The target is ATP phosphoribosyltransferase from Pseudomonadota: MSSITLALSKGRIFEETLPLLAAAGITPTDNPESSRKLIIGTNRPEVRLVIVRATDTPTYVQYGAADLGIAGKDVLIEHGGAGLYQPLDLNIARCRLCVAVRKGFDYAAATRPGGRIRVATKYINSAKAHFAGKGMHVDLIKLYGSMELAPLVGLADAIVDLVSTGSTLRANNLEEVEDIAPISSRLIVNQASLKLKRELIQPVLDAFAGAIKP

The starting design is a 91-residue minibinder: GLSAEYYYAVFSRFLQRLRKQIDAGGDPKDIKKHLKQLKLIARLVRRRDPGKEVKKAIKKVEKELKKLKKLFKKADKKQKKKDKKNGIHHN

A model of the two together, with the target as the first chain:
């Protein structure tokens, strides 16, 4: 019969989505932190969760592998948003997309207009746009994690990455030198699913909208 | 000039984090990317900073990476068997 699948990633997104799911009357039957299941059932037989990598969530929703998804603005910017309806900023999984450098690096001198900077990041599109807006050339080293290693070993001048508390930066003798954007997670919807499964999807949208905390 | 001890200490921290991901049954795609990434960075450091002690430290890192890759392959194979037995499907 008709059913809906919600795509989300482990960690902060899953944990902070739980109250929103509860507001919609949805309770997962398993904890993805202790389970390797990709498909997780709920108390509602017509509602399932699929656990995906944060970077894959927009694609799962875009192509209909999931009807709904929870994705950070950072990931959505890199994806481009094609084929997605983004009805709600959920105000969860909050952090900042930032530029960070080794302590003692003269960032002001390095970022004069017309200058060149080497940046290690997985946020290629965001980094390009940011430094182009400063009138700069950027040499990008695409890394998927452990980005802190590049400046520590002299392979990059800076990283562009998400920062929440800054503790990882401080532990690696790095410092935040510039905010690029505030980041929160969005509810995203497959455009065909909203048309074809409105009766199942609209109540979830309404419940999430009512439960969002300022 | 960064010291050989500094390079090894920095790489060791990242090797330890990757080991923890492997032991915890982390996403195989992420682990593969990190292994490849650390290997690339180690090679680039070795070429850029050609000193006897740096070369020795980086060779030690590369040996540890090979051990982690073997550990990962064993853990991944074992988990795939366990997932198949429990009806869990992977792409």
């Amino acid at each position: 019969m008709s059913s809906i699948t919600l795509a989300l990633s482990k960690g902060r997104i899953f944990e902070e989505t739980l109250p929103l799911l509860a507001a919609a009357g949805i309770t997962p039957t398993d904890n993805p932190e202790s389970s390797r299941k990709l498909i997780i059932g709920t108390n509602r037989p017509e509602v399932r969760l699929v656990i995906v990598r944060a970077t894959d969530t927009p694609t799962y929703v875009q192509y209909g592998a999931a009807d709904l998804g929870i994705a950070g603005k950072d990931v959505l910017i890199e994806h481009g948003g094609a084929g997605l309806y983004q009805p709600l900023d959920l105000n969860i999984a909050r952090c900042r997309l930032c530029v960070a450098v080794r302590k003692g690096f003269d960032y002001a001198a390095a970022t004069r207009p017309g200058g060149r900077i080497r940046v290690a990041t997985k946020y290629i599109n965001s980094a390009k746009a940011h430094f182009a807006g400063k009138g700069m050339h950027v040499d990008l080293i695409k890394l998927y994690g452990s980005m802190e290693l590049a400046p520590l070993v002299g392979l990059a001048d800076a990283i562009v990455d998400l920062v929440s508390t800054g503790s990882t930066l401080r532990a690696n003798n790095l410092e935040e030198v510039e905010d690029i954007a505030p980041i929160s997670s969005r509810l995203i919807v497959n455009q065909a699913s909203l048309k074809l499964k409105r009766e199942l999807i609209q109540p979830v949208l309404d419940a999430f909208a009512g439960a969002i905390k300022p | 000039g960064l010291s050989a001890e500094y390079y090894y200490a920095v790489f060791s921290r990242f090797l330890q984090r990757l080991r923890k991901q492997i032991d915890a049954g982390g996403d195989p795609k992420d682990i593969k990317k990190h292994l490849k990434q650390l290997k690339l960075i180690a090679r680039l450091v070795r070429r850029r900073d050609p000193g006897k002690e740096v070369k020795k430290a980086i060779k030690k890192v590369e040996k540890e990476l090979k051990k982690l890759k073997k550990l990962f392959k064993k853990a991944d194979k074992k988990q795939k068997k366990k997932d198949k037995k429990n009806g869990i499907h992977h792409n």

The site has a nonpolar patch formed by target Leu149, Leu152, Val153 and Leu155, which meets binder helices 1 and 2. Beside it, the target loop from Leu143 to Ser146 runs along helix 2. Target Arg53 faces the start of that helix, and target Arg36, Lys37 and Leu38 lie near helix 3 and the binder's tail.

All structures and outcomes here are computed predictions of interface quality, with no experiment behind them. Each design is made from the working design, the best so far, and replaces it only if it ranks higher.

## Design 1: Phe14Tyr

The predicted effect of Phe14Tyr is negative. In helix 1, binder Phe14 rests against target Ser146, Glu148, Leu149 and Leu152. Tyrosine adds a hydrogen bond to Glu148 but loses Leu152, suggesting that the hydroxyl does not repay the disturbed nonpolar packing. Phe14 stays.

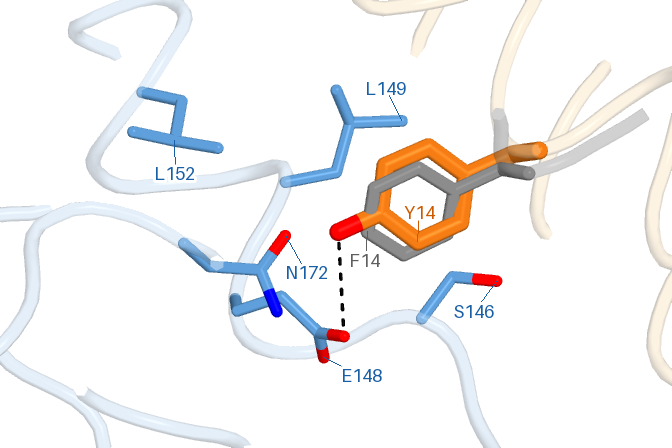
Phe14Tyr, with the old side chain in gray, the new one in orange, and target Ser146, Glu148, Leu149, Leu152 and Asn172 in blue. These views use one predicted model apiece and draw its polar contacts as dashes; some don't hold up in repeat predictions, and the text doesn't count them.

## Design 2: Lys29Asp + Lys33Asp

Lys29Asp + Lys33Asp is favored by the calculation. Both helix 2 lysines hold positive charge near target Arg53. Afterward, binder Asp33 forms a salt bridge with that arginine and Asp29 lies against it. Binder Asp27 loses its own bridge to Arg53, while Asp76 gains one to target Arg36. Turning repulsion into attraction probably explains the gain, though neither mutation is tested alone. Both enter the working design.

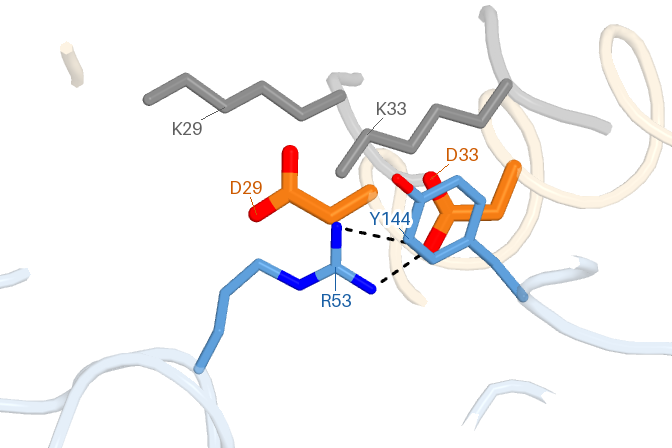
Lys29Asp + Lys33Asp beside target Arg53 and Tyr144.

## Design 3: Leu44Trp

Leu44Trp is superior by the score. Leucine at this helix 2 position contacts target Leu155, and tryptophan extends to Gly154 as well. Covering more of the patch's edge may help, but the contacts are only a partial explanation: binder Ile41 loses target Leu143 and Leu155, and binder Arg13 loses its hydrogen bond to target Asn172. Trp44 is carried forward.

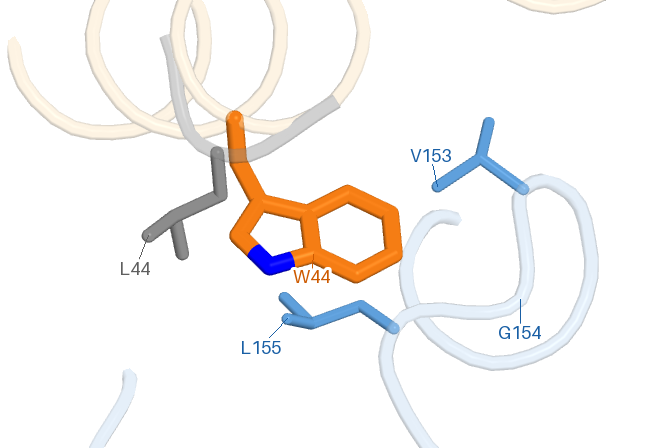
Leu44Trp with target Val153, Gly154 and Leu155.

## Design 4: His34Ile

His34Ile leaves the prediction about level. Binder His34, in helix 2, touches target Gly145 and hydrogen-bonds to Ser146, whereas isoleucine makes no lasting contact. The histidine's interactions may be worth little, or their loss may be offset as binder Ile41 regains target Leu155. The working design keeps His34.

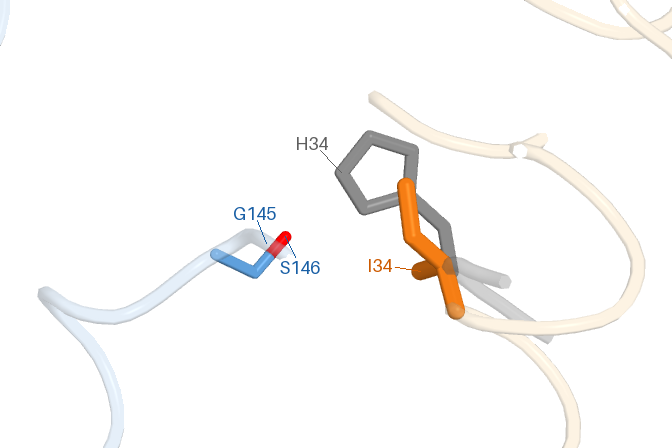
His34Ile next to target Gly145 and Ser146.

## Design 5: Phe14Thr + Trp44Glu

The calculation strongly disfavors Phe14Thr + Trp44Glu. The small threonine only grazes target Ser146, Glu148 and Leu149, and misses Leu152, all of which the phenyl ring covers. Binder Glu44 retains target Leu155 but loses Gly154, and puts a charge beside a nonpolar surface. Reduced hydrophobic burial is the likely cause, with each mutation's share unknown. Neither is kept.

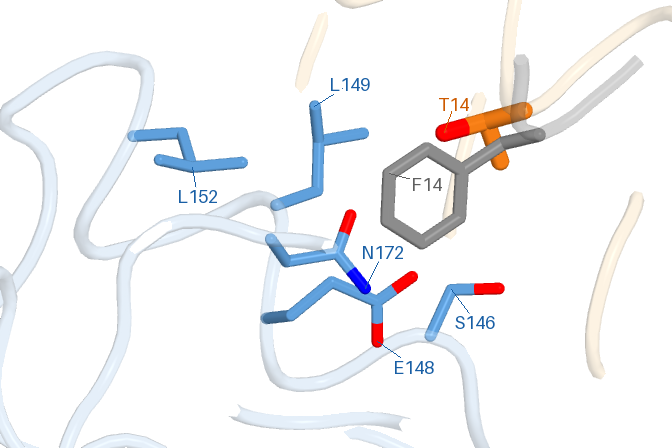
Phe14Thr among target Ser146, Glu148, Leu149, Leu152 and Asn172.

## Design 6: Pro28Gln

The predicted effect of Pro28Gln is neutral. Binder Pro28, at the start of helix 2, leans on target Arg36. Glutamine preserves that contact and adds a hydrogen bond, which may earn little because water can satisfy the same groups. Pro28 remains.

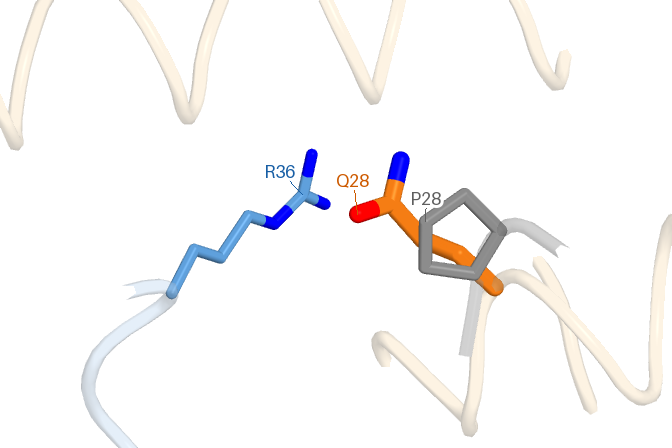
Pro28Gln alongside target Arg36.

## Design 7: Gln37Asp

For Gln37Asp, the predicted effect is positive. Binder Gln37, midway along helix 2, contacts target Leu143 and Gly145 and hydrogen-bonds to the backbone of Tyr144. Aspartate lies against Leu143 and Tyr144 and bonds along the backbone of Tyr144, Gly145 and Ser146. A short carboxylate is well suited to accepting bonds from a loop's amide NH groups, which probably underlies the gain.

Nearby, binder His34 gains a bond to the target Gly145 backbone, and binder Val10 and Leu38 pick up target Leu149 and Ser146, respectively. Asp37 joins the working design.

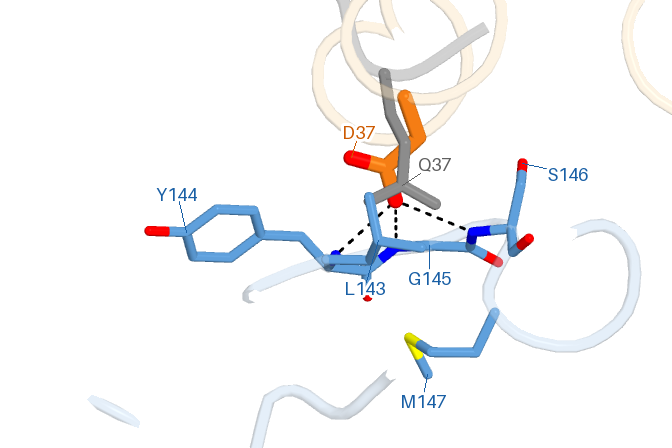
Gln37Asp against target Leu143, Tyr144, Gly145, Ser146 and Met147.

## Design 8: Asp83Asn

Asp83Asn is neither favored nor disfavored. In the working design, this helix 3 aspartate only brushes target Arg36, and asparagine is similarly loose against target Ser35 and Arg36. The charge seems to contribute little here. The mutation is set aside.

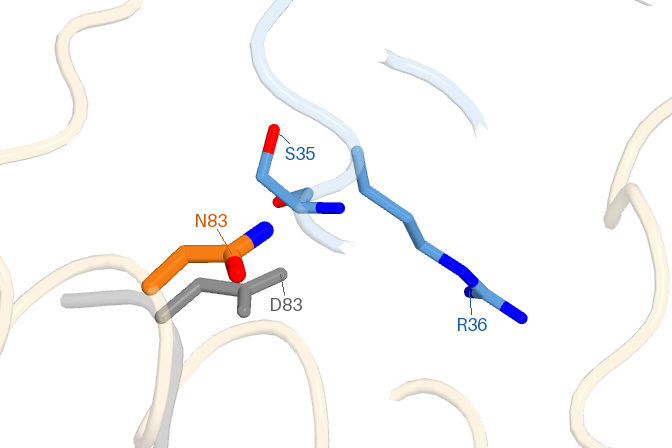
Asp83Asn near target Ser35 and Arg36.

## Design 9: Asn91Val

By the score, Asn91Val is comparable to the working design. The binder's last residue touches target Leu38 as asparagine, but finds no steady partner as valine. Chain ends are often mobile, which may make this contact cheap to lose. Asn91 is retained.

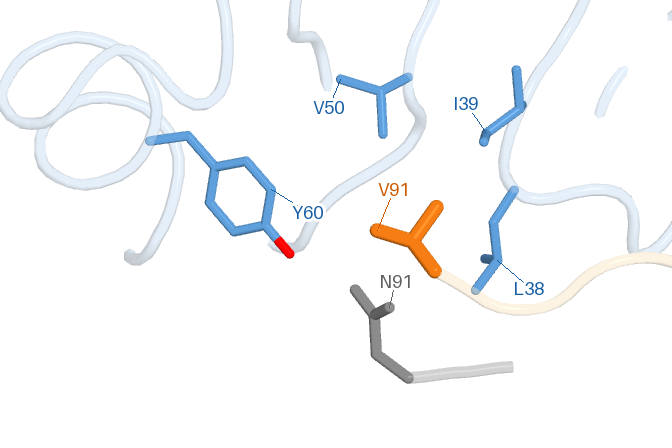
Asn91Val, with the old binder laid onto the new pose, near target Leu38, Ile39, Val50 and Tyr60.

## Design 10: His89Met

His89Met has no appreciable predicted effect. In the binder's tail, histidine skims target Arg36, Lys37 and Leu38, and methionine skims Arg36 and Leu38. Neither seems engaged enough for its chemistry to matter, and His89 stays.

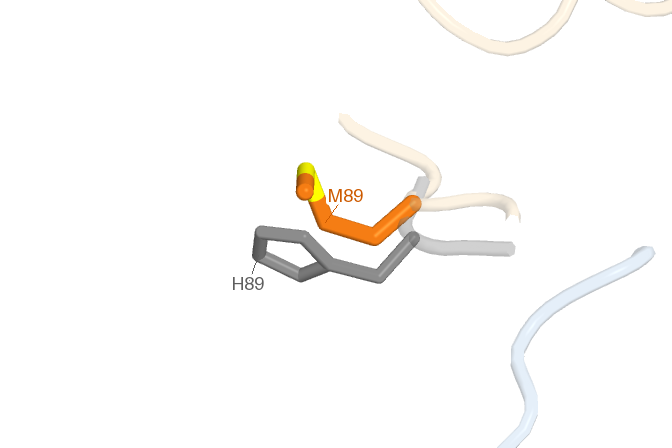
His89Met, with no target residue close enough to be drawn.

## Design 11: Asp30Leu + Leu38Arg

Asp30Leu + Leu38Arg is far inferior by the score. Both sit in helix 2. Binder Leu30 gives up the aspartate's salt bridge to target Arg53 and offers no stable contact in return. Binder Leu38 rests on target Ser146, while arginine makes only glancing contact with Ser146 and Leu149. The lost bridge, a charge near the nonpolar patch, or both could be responsible. The pair is dropped.

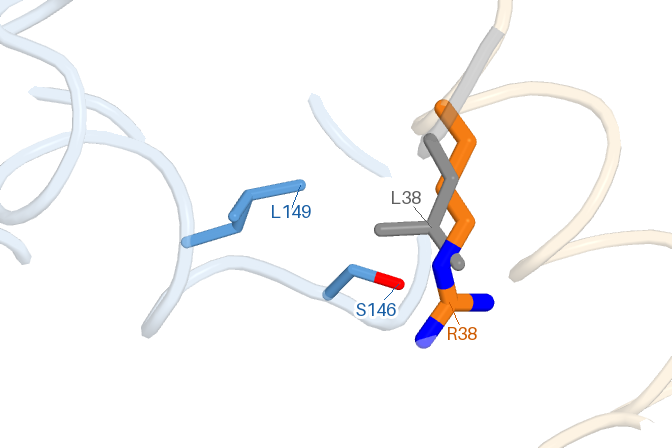
Leu38Arg with target Ser146 and Leu149.

## Design 12: Leu38Ile + Leu40Pro

The calculation is indifferent to Leu38Ile + Leu40Pro. Binder Ile38 meets target Ser146 more loosely than leucine does, and Pro40 loses a faint contact with target Leu143. Proline usually strains a helix, and the contacts do not explain why helix 2 tolerates it. Neither mutation is carried forward.

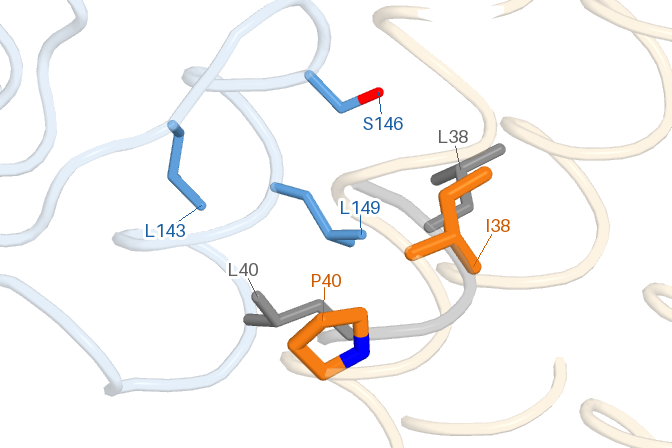
Leu38Ile + Leu40Pro beside target Leu143, Ser146 and Leu149.

## Design 13: Asp29Lys + His34Glu

Asp29Lys + His34Glu comes out roughly even with the working design. Binder residue 29 lies against target Arg53 with either charge. Binder Glu34 loses the histidine's hydrogen bonds to target Gly145 and Ser146. Other changes may compensate, as binder Arg17 bonds to the Gly145 backbone and binder Asp27 again pairs with Arg53. The result hints that position 33 matters more than 29 in design 2, without isolating it. The working design is unchanged.

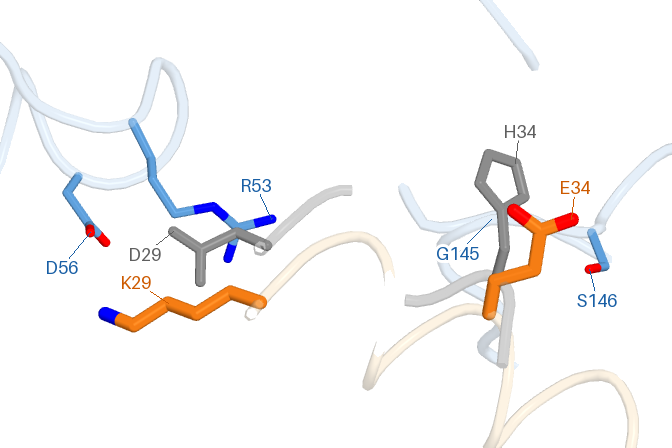
Asp29Lys + His34Glu with target Arg53, Asp56, Gly145 and Ser146.

## Design 14: Trp44Gln + Val45Ile

The net predicted effect of Trp44Gln + Val45Ile is neutral. Binder Trp44 now spans target Val153, Gly154 and Leu155, whereas glutamine reaches only Leu155. Its helix 2 neighbor at 45 contacts Val153 as either valine or isoleucine. The larger isoleucine may offset the lost ring, or glutamine may serve adequately at the patch's edge. Trp44 and Val45 remain.

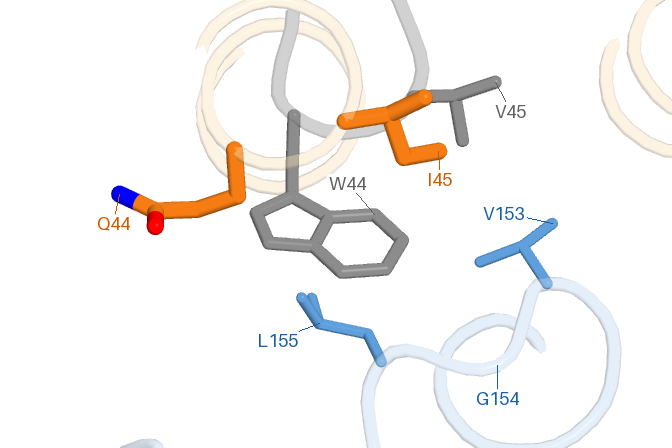
Trp44Gln + Val45Ile against target Val153, Gly154 and Leu155.

## Design 15: Arg17Met + Ile88Val

Arg17Met + Ile88Val is about equal by the score. Binder Arg17, in helix 1, has only marginal contact with target Glu148, Thr168 and Asn172, and methionine has none that persists. In the tail, valine touches target Arg36 and Lys37 just as isoleucine does. Little appears to be lost or gained, and neither is adopted.

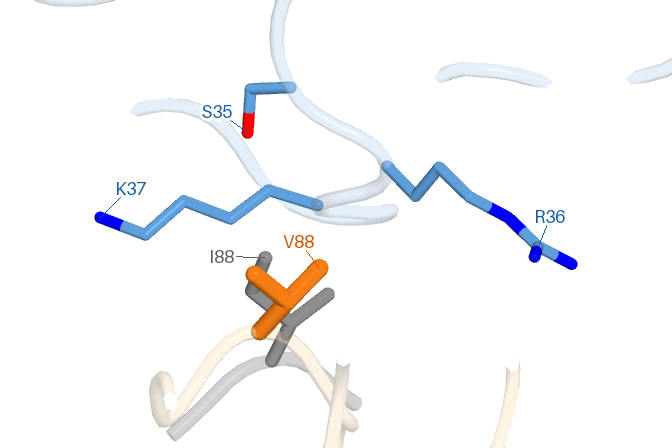
Ile88Val near target Ser35, Arg36 and Lys37.

## Design 16: Val45Leu

With Val45Leu, the prediction hardly moves. Binder Val45 touches target Val153, but leucine, though larger, does not hold that contact. This piece of packing seems dispensable, perhaps because other binder residues also cover Val153. The working design keeps valine.

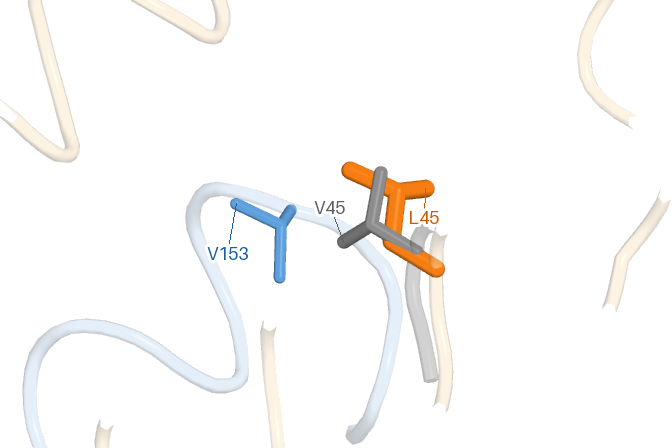
Val45Leu next to target Val153.

## Design 17: Ile41Lys

Ile41Lys has a strongly negative predicted effect. Binder Ile41, in helix 2, sits on target Leu149. Lysine contacts Leu149 and Ala150 and hydrogen-bonds to the target backbone at Gly145 and Ser146. Meanwhile, binder Asp37 loses its bond to the Ser146 backbone, and His34 its bond to Gly145. Burying a charge and disturbing the existing network probably cost more than the new bonds return. Ile41 stays.

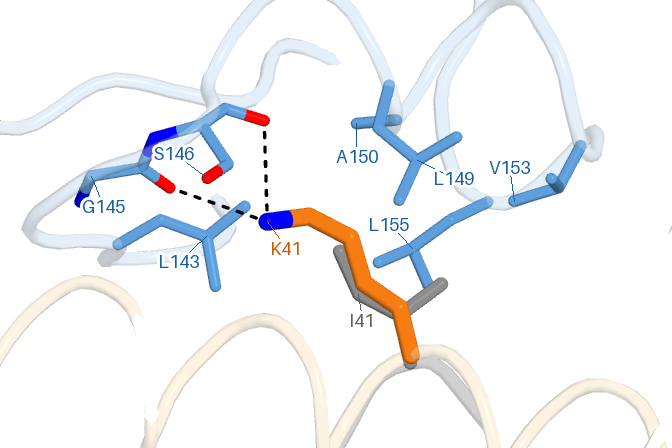
Ile41Lys among target Leu143, Gly145, Ser146, Leu149, Ala150, Val153 and Leu155.

## Design 18: Asp37Trp

Asp37Trp is disfavored by the calculation. Tryptophan lies across target Leu143, Tyr144 and Gly145 but makes none of the aspartate's hydrogen bonds to the loop backbone. Together with the glutamine comparison, this suggests that the position rewards a compact hydrogen-bond acceptor more than bulk. Asp37 is retained.

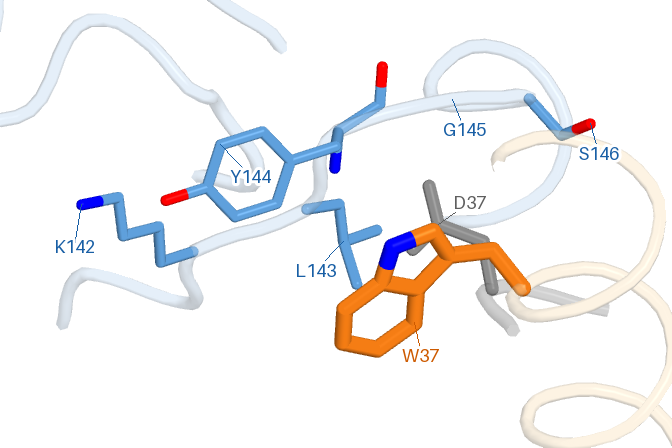
Asp37Trp along target Lys142, Leu143, Tyr144, Gly145 and Ser146.

## The final design

The best design overall carries Lys29Asp + Lys33Asp + Gln37Asp + Leu44Trp: GLSAEYYYAVFSRFLQRLRKQIDAGGDPDDIKDHLKDLKLIARWVRRRDPGKEVKKAIKKVEKELKKLKKLFKKADKKQKKKDKKNGIHHN

This is design 7. It is far superior to the start by the score, and its interface is predicted with confidence.

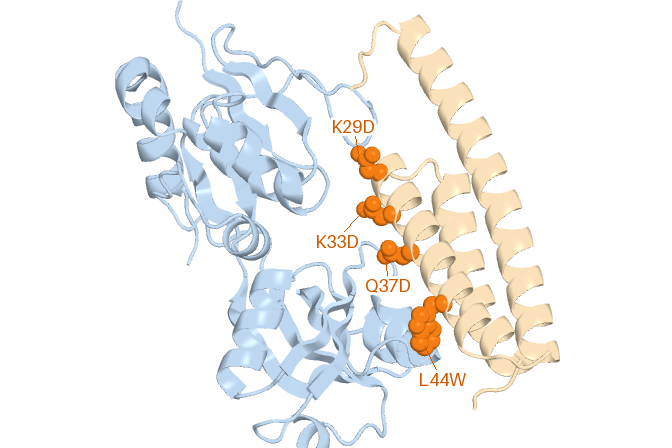
The whole final complex, with the target in pale blue, the binder in pale orange, and the side chains that differ from the start as orange spheres.

The predictions favor a nonpolar center over target Leu149 and Leu152, with phenylalanine at binder position 14 and isoleucine at 41. Beside it, they favor aspartate at 37 to engage the target backbone from Tyr144 to Ser146. Around target Arg53 they prefer an acidic surface, where binder Asp30 and Asp33 form the salt bridges, although both are tested only in paired mutations. Tryptophan at 44 is preferred to leucine, but glutamine combined with Ile45 does about as well.

Binder positions 28, 34 and 45, position 83 and the tail tolerate the substitutions tried. The changes to avoid, by these predictions, are lysine at 41, tyrosine at 14, a bulky ring at 37, clustered positive charge near target Arg53, and polar replacements at 14 and 44 together. Removing Asp30 while placing arginine at binder position 38 is also strongly disfavored. An added hydrogen bond is not enough in itself, and appears to help only when the surrounding packing and bonds are preserved.